# An antibody Fv against a putative arsenate reductase from Neisseria gonorrhoeae

The surface this Fv covered on the putative arsenate reductase of Neisseria gonorrhoeae was largely helical and acidic. It ran from a small leucine patch beside a histidine, along a helix carrying an exposed arginine, to a cluster of aspartates. Every effect described here rests on how a structure predictor rated the interface, so structures and outcomes alike were computed, not measured.

Target: MSEIKIFHNPRCSKSRAAVSLLEERGIAAEAVKYLDTPPDLSELKDIFNKLGLESARGMMRVKDDLYKELGLDNPDLDNDALLRAIADHPALLERPIVLGKR

Starting Fv: VH: EVQLVQSGAEVKKPGESLKISCKGSGYKFKYFRIGWVRQMPGKGLEWMGDILLYNSRTTYSEKFKVQVTISADKSISTAYLQWSSLKASDTAMYYCARNLWFYGPGSKDDTDYWGQGTLVTVSS VL: DIVMTQTPLSLSVTPGQPASISCRSSQSLLSSDNNAYLHWYLQKPGQSPQLLIYKFSNRASGVPDRFSGSGSGTDFTLKISRVEAEDVGVYYCSQSLQRPITFGQGTKVEIK

Predicted starting complex, target first:
């Protein structure tokens, strides 16, 4: 049984709603404020693997100007390159992320 | 056009301080790491460390972390390499470079960018 | 630290003939995606290094197609199908899988 973690931005209404919903249902979850303590590359690789994604873009804010400014829509970028970009720019993380269940 | 322009050659004596610079053109530079590479006379390339201009986060090679300071001023797209007390063994060519690791190339026509080099000569 | 070992360290080539440079890493350079984070640079006399090949086999912008790279997790090869006078200089392999970034010793290529 996987431990539930939620990566959230408390300034984001969707993130606050996700945390509130889990509390309302009595589900214990570890809240991680990724902008205050951003995940390093190792943690990002762990998150990527636990989510079972084919592409790290599935955990990224692909519509943001930062994503476009970095040129991350280049199809030649592999998942390791995308995860390195998130490590340098934590604002690229899609919010919220709930580990343990997808 | 993307360019890295380094400060000019330096002739110094042991014990003196020095700060050399690497200025980038093109706003994409602030989102990429700038690395510093040493090349001693007649020798190969040695990575010294890097800095992400956006947040000034630095990483050092263990060999160099107590010998130099890497810093940046993102408002002018400039990275710096600094010695508090030069030694004769610091005589070398110093390059700055972008994209030593390919995590954000921009476009498929992107490439690594290297400065022209700054020759530092330290002699009595 | 990942040690990068190049062979040969020096190479004299007749113009128009092929050349081959090997680079071996002390551990695998494969990412979790099985892409190798191995790159090739040329430093022409009196110039800064310039990128030739990134991620073991991809030619950088503006690099002639006579340059090609191949390899697997620890063993990589740069090939020049027909060496020209402008190809003289020192060739370096480099890994960017992890810090510290490391380079091979260099291979000096000259025309005989």
């Amino acid at each position: 049984m996987s431990e539930i973690k939620i990566f959230h931005n408390p300034r984001c209404s969707k993130s606050r709603a996700a945390v509130s919903l889990l509390e309302e249902r009595g589900i214990a979850a570890e809240a991680v404020k990724y902008l205050d303590t951003p995940p390093d590359l190792s943690e990002l690789k762990d998150i990527f693997n636990k989510l079972g994604l084919e592409s790290a873009r599935g955990m990224m804010r692909v519509k943001d100007d930062l994503y476009k400014e970095l040129g991350l829509d280049n199809p030649d970028l592999d998942n390791d390159a995308l995860l390195r970009a998130i490590a340098d720019h934590p604002a690229l993380l899609e919010r919220p992320i709930v580990l343990g269940k997808r | 056009e993307v360019q890295l322009v380094q400060s000019g050659a330096e002739v110094k004596k042991p014990g003196e301080s020095l700060k050399i610079s690497c200025k980038g053109s093109g706003y994409k530079f602030k989102y990429f790491r700038i690395g510093w590479v040493r090349q001693m006379p007649g020798k190969g390339l040695e990575w010294m460390g890097d800095i992400l201009l956006y947040n000034s986060r630095t990483t050092y090679s263990e060999k160099f972390k107590v010998q130099v300071t890497i810093s940046a001023d993102k408002s002018i797209s400039t990275a710096y390499l600094q010695w508090s007390s030069l030694k004769a063994s610091d005589t070398a060519m110093y390059y700055c470079a972008r994209n030593l690791w390919f995590y954000g190339p921009g476009s498929k026509d992107d490439t690594d960018y290297w400065g022209q080099g700054t020759l530092v000569t330290v002699s009595s | 630290d990942i040690v990068m070992t190049q062979t040969p360290l020096s190479l004299s080539v007749t113009p128009g003939q092929p050349a081959s440079i090997s680079c071996r890493s002390s551990q695998s350079l494969l990412s979790s995606d099985n892409n190798a984070y191995l790159h090739w640079y040329l430093q022409k006399p009196g110039q800064s290094p310039q990128l030739l090949i990134y991620k073991f086999s991809n030619r950088a912008s503006g690099v002639p197609d006579r340059f090609s790279g191949s390899g697997s997790g620890t063993d990589f090869t740069l090939k020049i199908s027909r060496v020209e006078a402008e190809d003289v200089g020192v060739y370096y392999c480099s890994q960017s899988l992890q810090r510290p970034i490391t380079f091979g010793q260099g291979t000096k290529v000259e025309i005989k």

Numbering is sequential along each chain. Binder residues are marked HC (heavy chain) or LC (light chain), and unmarked residues belong to the target. Each round mutated the incumbent, meaning the best design so far, and was compared with it.

## The CDR loops across the helical face

Round 1 made HC Tyr31→Leu + HC Phe102→Pro. The CDR-H1 tyrosine had lain against Leu66, Glu69, Leu70 and His89, with its backbone hydrogen-bonded to His89, while the CDR-H3 phenylalanine only grazed Ala81. This variant was predicted to be a weaker binder than the incumbent. It could not be placed reliably on the target, so there were no new contacts to explain the loss.

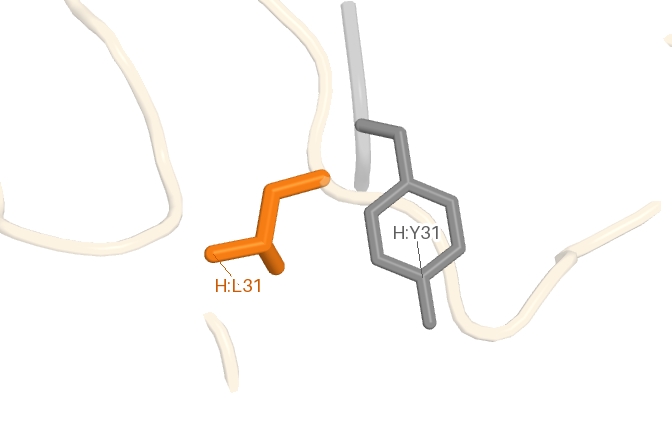
HC Tyr31→Leu, with the old binder overlaid on the new pose, the old side chain gray and the new one orange; target residues, blue in close-ups, are too distant to appear here. In every panel, a dashed line is a polar contact in that particular model; only those that persist from model to model count as bonds in the text.

Round 2 tried LC Ser31→Asn in CDR-L1, where the serine had rested against Asp80. Predicted binding worsened sharply, and no dependable pose emerged. The larger amide may have fitted poorly in the loop as it then stood.

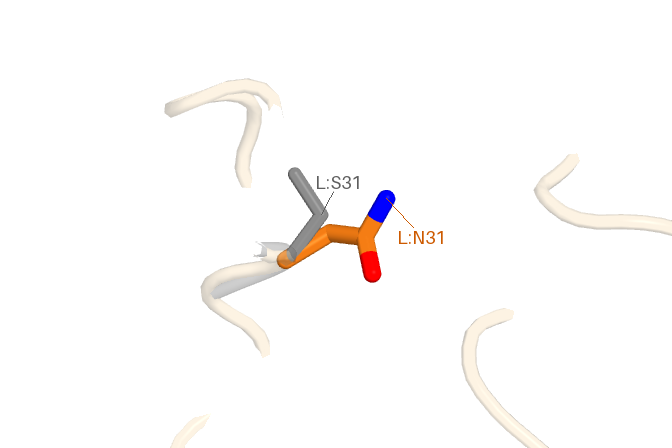
LC Ser31→Asn, with the old binder overlaid on the new pose and no target residue near enough to draw.

Round 3 combined HC Tyr31→Val + HC Tyr54→Leu + HC Trp101→Asn + LC Asp33→Thr. Both tyrosines had touched His89, the tryptophan had brushed Arg84, and the aspartate had hydrogen-bonded to Asn79 beside the like-charged Asp78. As modeled, the set appeared to leave binding about the same. HC Val31 still reached Leu66, Leu70 and His89, and LC Thr33 hydrogen-bonded to Asp78 and Asp80. HC Lys28 gained a salt bridge to Glu69 while LC Lys55 lost one to Asp78, so gains and losses may have cancelled. The starting design stayed.

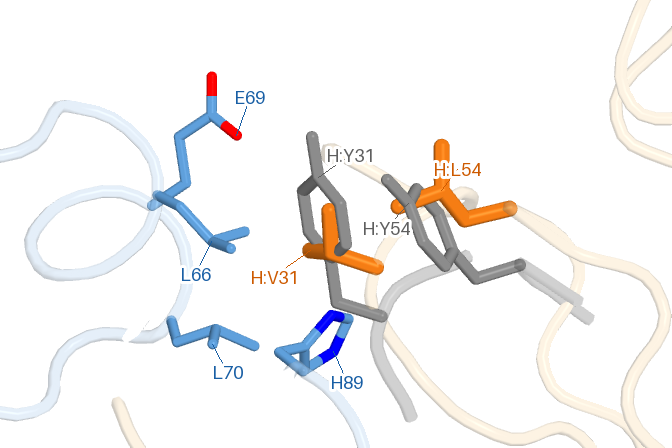
HC Tyr31→Val + HC Tyr54→Leu with target Leu66, Glu69, Leu70 and His89.

Round 4 was HC Phe102→Val, replacing the ring that skimmed Ala81. The computed call was much weaker binding, with no trustworthy pose. So faint a contact did not explain the drop, though a β-branched residue might have altered the shape of CDR-H3.

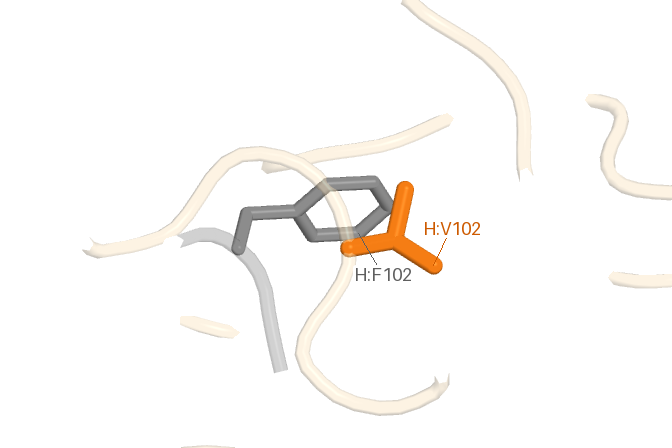
HC Phe102→Val, with the old binder overlaid on the new pose and no target residue in range.

Round 5 paired HC Leu52→Arg + HC Gly106→Asn. The CDR-H2 leucine had pressed against Asp88, and the CDR-H3 glycine had lightly touched Leu70 and Gly71. The prediction flagged the pair as far looser than the incumbent, and the pose was uncertain. Arginine near an aspartate sounds attractive, but HC Arg33 and HC Arg57 already paired with Asp88, so crowded positive charge was one possible cause. Lost glycine flexibility was another.

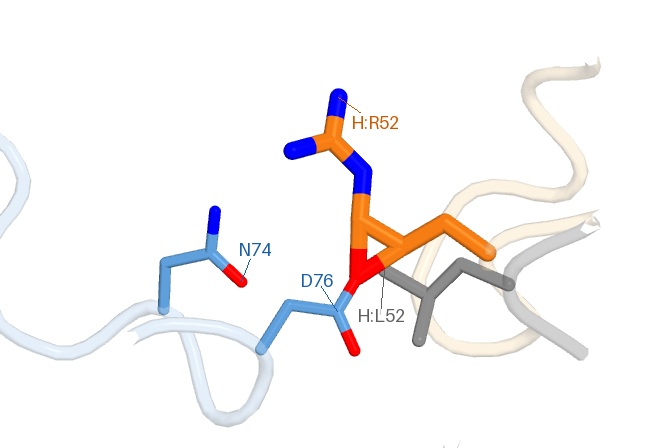
HC Leu52→Arg, with the old binder overlaid on the new pose and target Asn74 and Asp76 drawn.

Round 6 brought HC Arg33→Thr + HC Ser107→Asn + LC Ser31→His + LC Leu97→Tyr. In that order, the old residues had supplied a salt bridge to Asp88, a glancing contact with Asn74, packing against Asp80 and a backbone hydrogen bond to Arg84. The variant was predicted to be a much weaker binder. No convincing complex resulted. Threonine could not have kept the salt bridge, but any of the four mutations might have contributed.

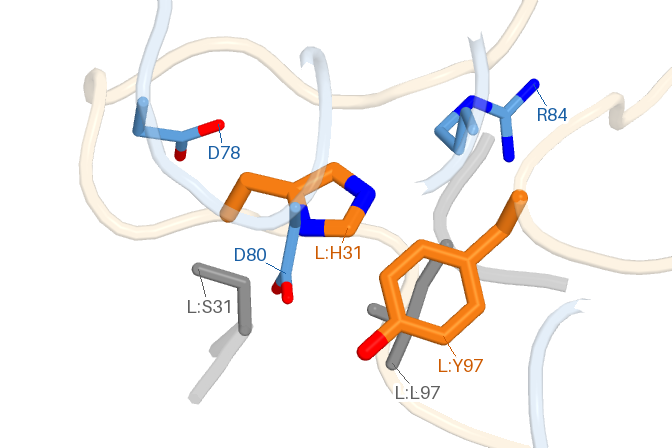
LC Ser31→His + LC Leu97→Tyr with target Asp78, Asp80 and Arg84.

Round 7 tested HC Ser107→Leu, at the CDR-H3 position that just reached Asn74. Modeled binding worsened greatly, again without a reliable pose. The loop may have needed a small residue there, although the contacts offered no explanation.

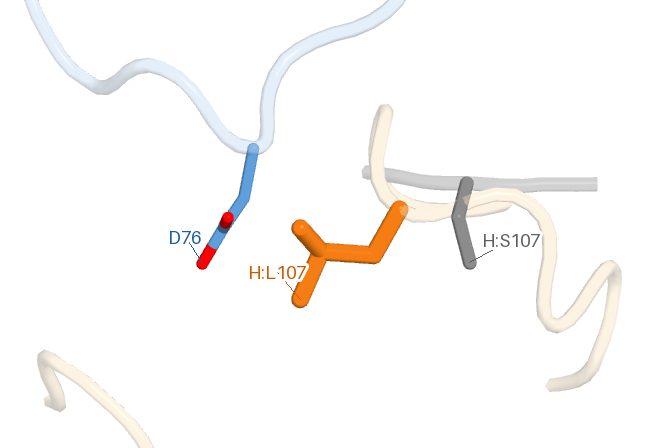
HC Ser107→Leu, with the old binder overlaid on the new pose and target Asp76 drawn.

## Around Asp78, Asp80 and Arg84

Round 8 made LC Asp33→Asn. The aspartate had hydrogen-bonded to the side chain and backbone of Asn79 while holding its negative charge close to Asp78. In the model, the mutation appeared to enhance binding slightly, and this became the incumbent. The asparagine lay against Asp78 without the Asn79 bonds, while LC Ser31 and the backbone of LC Ser32 gained hydrogen bonds to Asp80. Those bonds, or relief of charge repulsion, may have supplied the small gain in this setting.

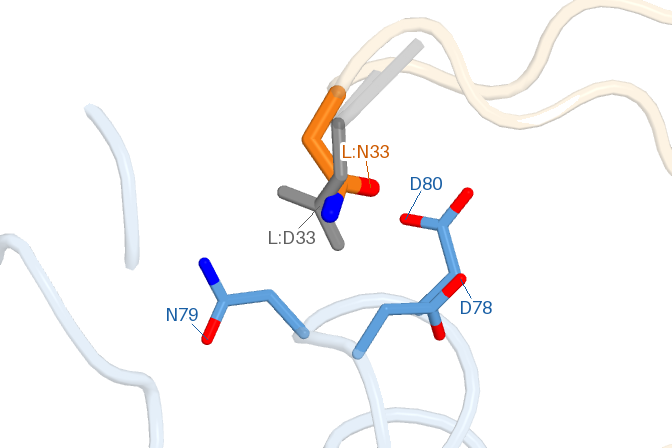
LC Asp33→Asn with target Asp78, Asn79 and Asp80.

Round 9 combined HC Tyr31→Leu + HC Phe102→Pro + HC Asp109→Glu + LC Asn33→Glu. In the incumbent, the tyrosine covered the leucine patch and His89, and the phenylalanine now met Leu72, Arg84 and Ala85. The aspartate had no steady partner, and the asparagine touched Asp78. The computed call was improved binding, and all four were carried forward.

HC Leu31 kept the tyrosine's contacts, HC Pro102 lay against Arg84 and hydrogen-bonded to it through the backbone, and HC Glu109 still had no steady partner. LC Glu33 restored the Asn79 bonds despite returning a negative charge beside Asp78, while the serine bonds to Asp80 disappeared. The first two mutations had fared worse in round 1, so their effect apparently depended on the surrounding sequence. No single mutation could take the credit.

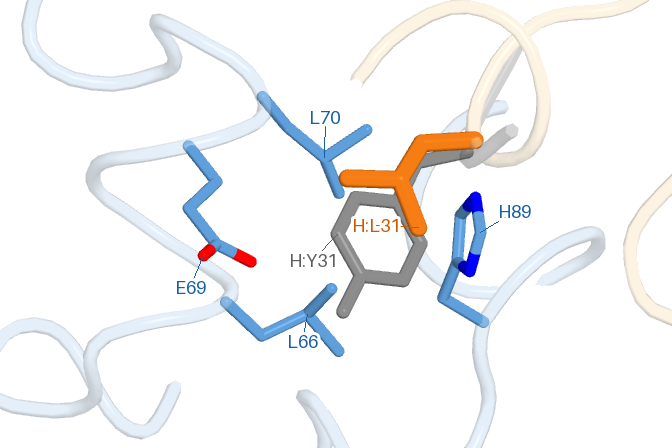
HC Tyr31→Leu with target Leu66, Glu69, Leu70 and His89.

Round 10 tried HC Pro105→Asn + HC Gly106→Tyr + LC Ser32→Arg + LC Leu97→Asp. The proline had no consistent contact, the glycine grazed Asp76 and Leu77, the serine could hydrogen-bond to Asp80, and the leucine's backbone bonded to Arg84. The set was flagged as about level in predicted binding and was not kept. The pose shifted, with LC Arg32 reaching Phe48 and Asn49 and HC Tyr54 meeting Leu66 and Glu69. HC Leu31 lost Leu66 and its bond to His89, and LC Asp97 only brushed Arg84, which suggested an even trade.

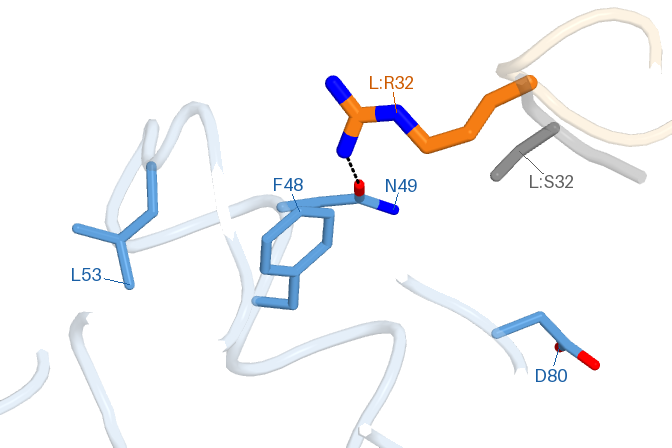
LC Ser32→Arg with target Phe48, Asn49, Leu53 and Asp80.

Round 11 was LC Ser96→Ala, at a CDR-L3 residue whose backbone hydrogen-bonded to Arg84. The alanine variant was predicted to be a weaker binder than the incumbent. The backbone bond survived and CDR-L1 even gained bonds to Asp80, so the contacts did not account for the result. Perhaps the hydroxyl had supported the loop from within the antibody.

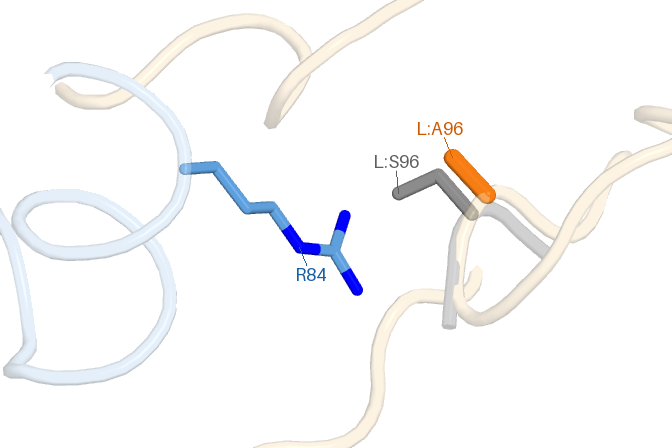
LC Ser96→Ala with target Arg84.

Round 12 made HC Pro102→Glu, where proline had packed against Arg84 and bonded to it through the backbone. Predicted binding held, and the incumbent stayed. Glutamate formed a salt bridge with Arg84, and HC Tyr103 gained a hydrogen bond to Asp88, but HC Leu31 lost its packing with Leu66 and His89. That loss, or the cost of stripping water from the charges, may have offset the new ion pair.

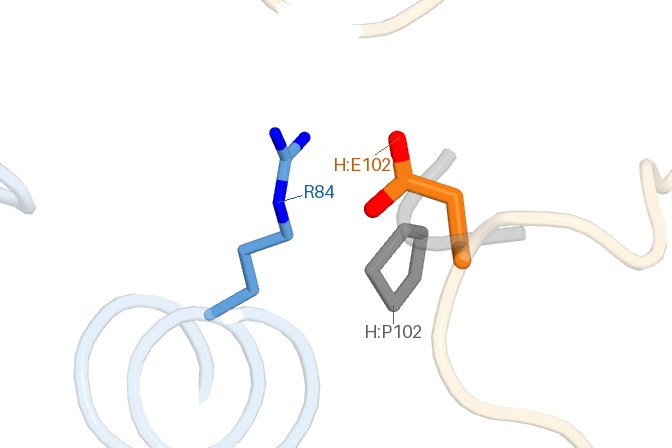
HC Pro102→Glu with target Arg84.

## CDR-H1 and CDR-L1 on the flanks

Round 13 combined HC Tyr27→Arg + HC Phe32→Ile + HC Pro105→Ile + LC Asn35→Arg. The tyrosine had hydrogen-bonded to Glu69, the phenylalanine had touched Leu70, the proline had no steady partner, and the asparagine had bonded to Asp78. As modeled, the set appeared to leave binding essentially unaffected, and it was dropped. Both new CDR-H1 residues lacked steady contacts, but HC Ile105 picked up Leu70 through packing and a backbone hydrogen bond. LC Arg35 bonded to the backbone of Asp76, and HC Arg57 gained a salt bridge to Asp88. These gains plausibly made up for the losses.

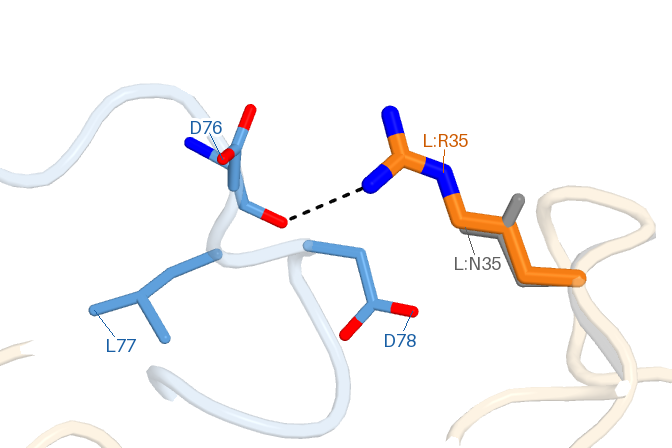
LC Asn35→Arg with target Asp76, Leu77 and Asp78.

Round 14 paired HC Phe29→Ile + LC Ser31→Asn. The phenylalanine had made no lasting target contact, and the serine had leaned on Asp80. The computed call was improved binding, and both mutations entered the incumbent. LC Asn31 hydrogen-bonded to Asp78 and Asp80, a natural role for an amide donor between carboxylates. HC Ile29 made no steady contact, although nearby HC Tyr27 gained a bond to the Glu69 backbone, and HC Pro102 eased away from Arg84. The same asparagine had fared far worse in round 2, so its fit presumably depended on HC Ile29, on the mutations adopted in between, or on both.

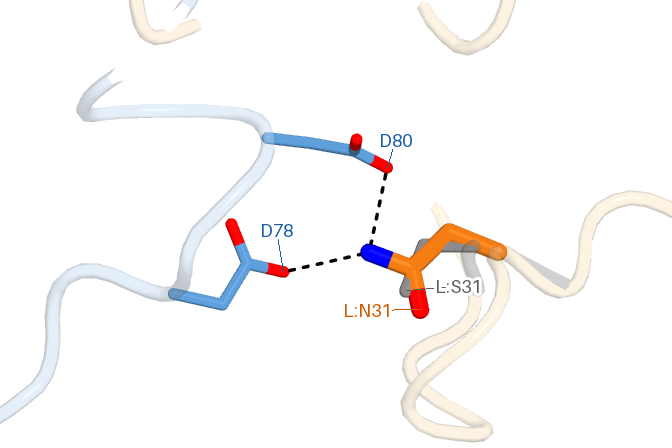
LC Ser31→Asn with target Asp78 and Asp80.

Round 15 tested HC Leu31→Phe, where leucine had covered Leu66, Leu70 and His89. The prediction flagged it as probably looser than the incumbent. Phenylalanine kept Leu66 and His89 but not Leu70, and HC Lys28 lost its salt bridge to Glu69. Tyrosine had reached the whole patch earlier, so a local rearrangement seemed a likelier cause than any general intolerance of rings.

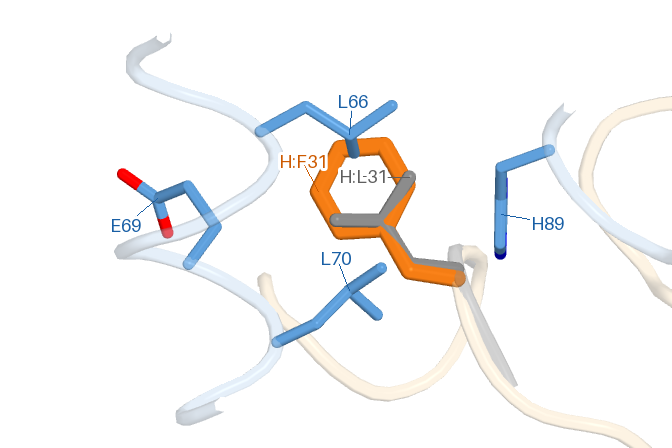
HC Leu31→Phe with target Leu66, Glu69, Leu70 and His89.

## CDR-H3 on the Arg84 helix

Round 16 made HC Trp101→Ile + HC Pro102→Phe. The tryptophan had lain against Arg84, while the proline only skimmed Ala81 and Arg84. This variant was probably a weaker binder in the model. HC Ile101 had no steady contact, though HC Phe102 packed against Arg84. An indole offers arginine a broad, electron-rich face, and losing it may have mattered, but the pair did not isolate that effect.

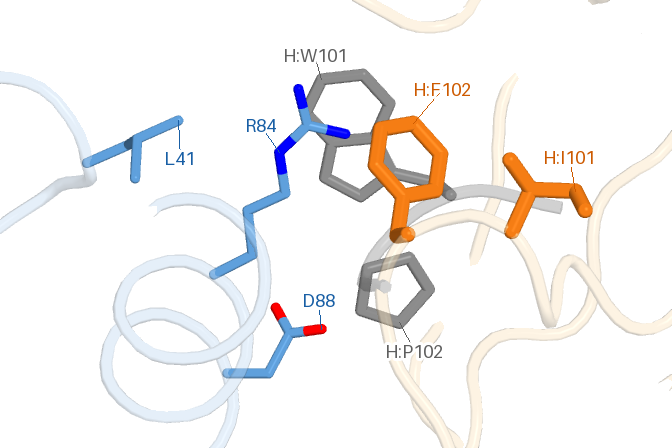
HC Trp101→Ile + HC Pro102→Phe with target Leu41, Arg84 and Asp88.

Round 17 tried HC Tyr103→Ile, replacing a ring that spanned Ala81, Arg84 and Ala85. Predicted binding probably worsened. Isoleucine retained only Ala85, and HC Leu31 lost Leu70. Reduced coverage may have been responsible, even though HC Pro102 returned to Arg84.

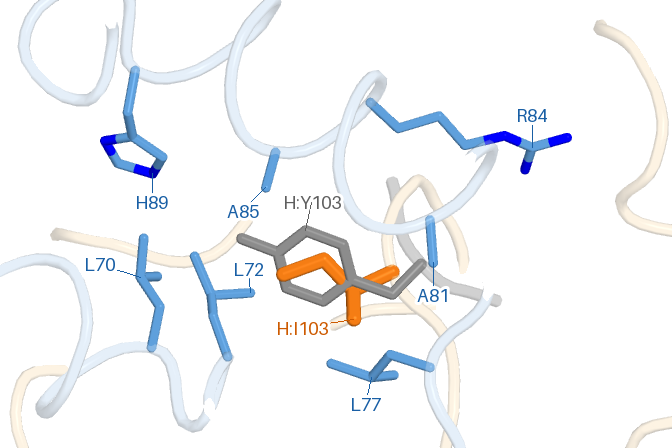
HC Tyr103→Ile with target residues including Leu70, Ala81, Arg84 and Ala85.

Round 18 paired HC Lys28→His + HC Tyr103→Thr. The lysine had formed a salt bridge with Glu69, and the tyrosine had covered Ala81, Arg84 and Ala85. The prediction flagged the pair as roughly indistinguishable from the incumbent, which stayed. HC His28 touched Glu69 without the salt bridge, and HC Thr103 kept Arg84 and Ala85. Set beside the isoleucine result, this suggested that reaching Arg84 mattered more there than having a ring.

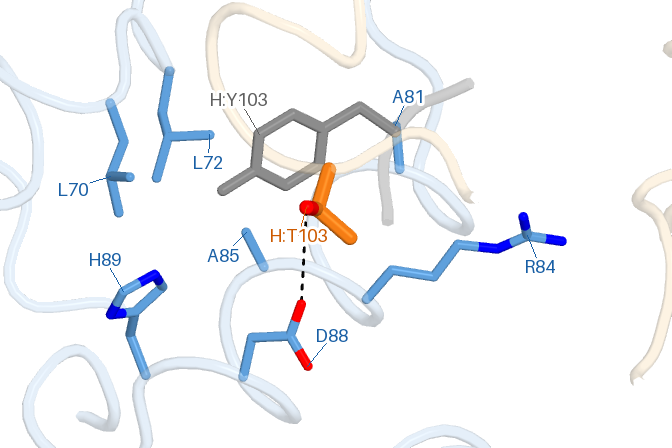
HC Lys28→His + HC Tyr103→Thr with target residues including Ala81, Arg84, Ala85 and Asp88.

## The interface as a whole

The best design came from round 14 and was predicted to bind far better than the start, with moderate confidence in its modeled interface. It carried HC Phe29→Ile + HC Tyr31→Leu + HC Phe102→Pro + HC Asp109→Glu + LC Ser31→Asn + LC Asp33→Glu.

Final Fv: VH: EVQLVQSGAEVKKPGESLKISCKGSGYKIKLFRIGWVRQMPGKGLEWMGDILLYNSRTTYSEKFKVQVTISADKSISTAYLQWSSLKASDTAMYYCARNLWPYGPGSKEDTDYWGQGTLVTVSS VL: DIVMTQTPLSLSVTPGQPASISCRSSQSLLNSENNAYLHWYLQKPGQSPQLLIYKFSNRASGVPDRFSGSGSGTDFTLKISRVEAEDVGVYYCSQSLQRPITFGQGTKVEIK

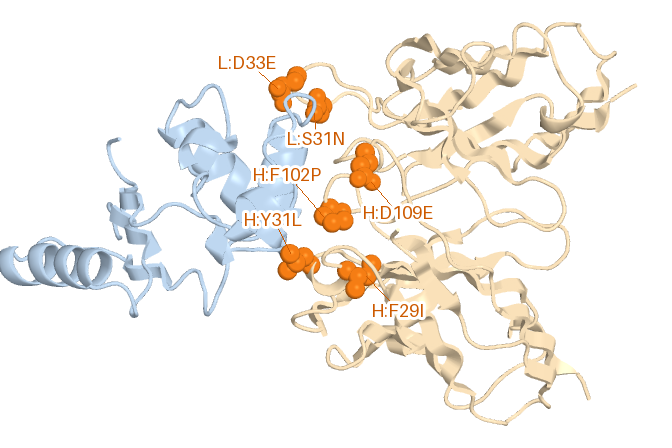
The final complex, with the target pale blue, the binder pale orange and side chains that differ from the start as orange spheres.

The predictions favored a nonpolar residue over Leu66, Leu70 and His89, here HC Leu31, with HC Tyr27 and HC Lys28 attending to Glu69. Around Asp78, Asn79 and Asp80 they favored hydrogen-bonding side chains: LC Asn31, LC Glu33, LC Asn35 and LC Tyr37. A like charge was tolerated in that group. Arg84 was held by packing from HC Trp101 and HC Tyr103 and by backbone bonds from LC Ser96 and LC Leu97, while Asp88 met the positive charge of HC Arg33 with HC Leu52 alongside.

The predictions argued against valine at HC 102, leucine at HC 107 and alanine at LC 96, and less firmly against phenylalanine at HC 31 and isoleucine at HC 103. Combinations that replaced HC Arg33 or HC Leu52 fared badly, and none that added arginine improved predicted binding, acidic as the surface was. HC Leu31, HC Pro102 and LC Asn31 were favored only in combination with other mutations, so they should not be expected to help on their own.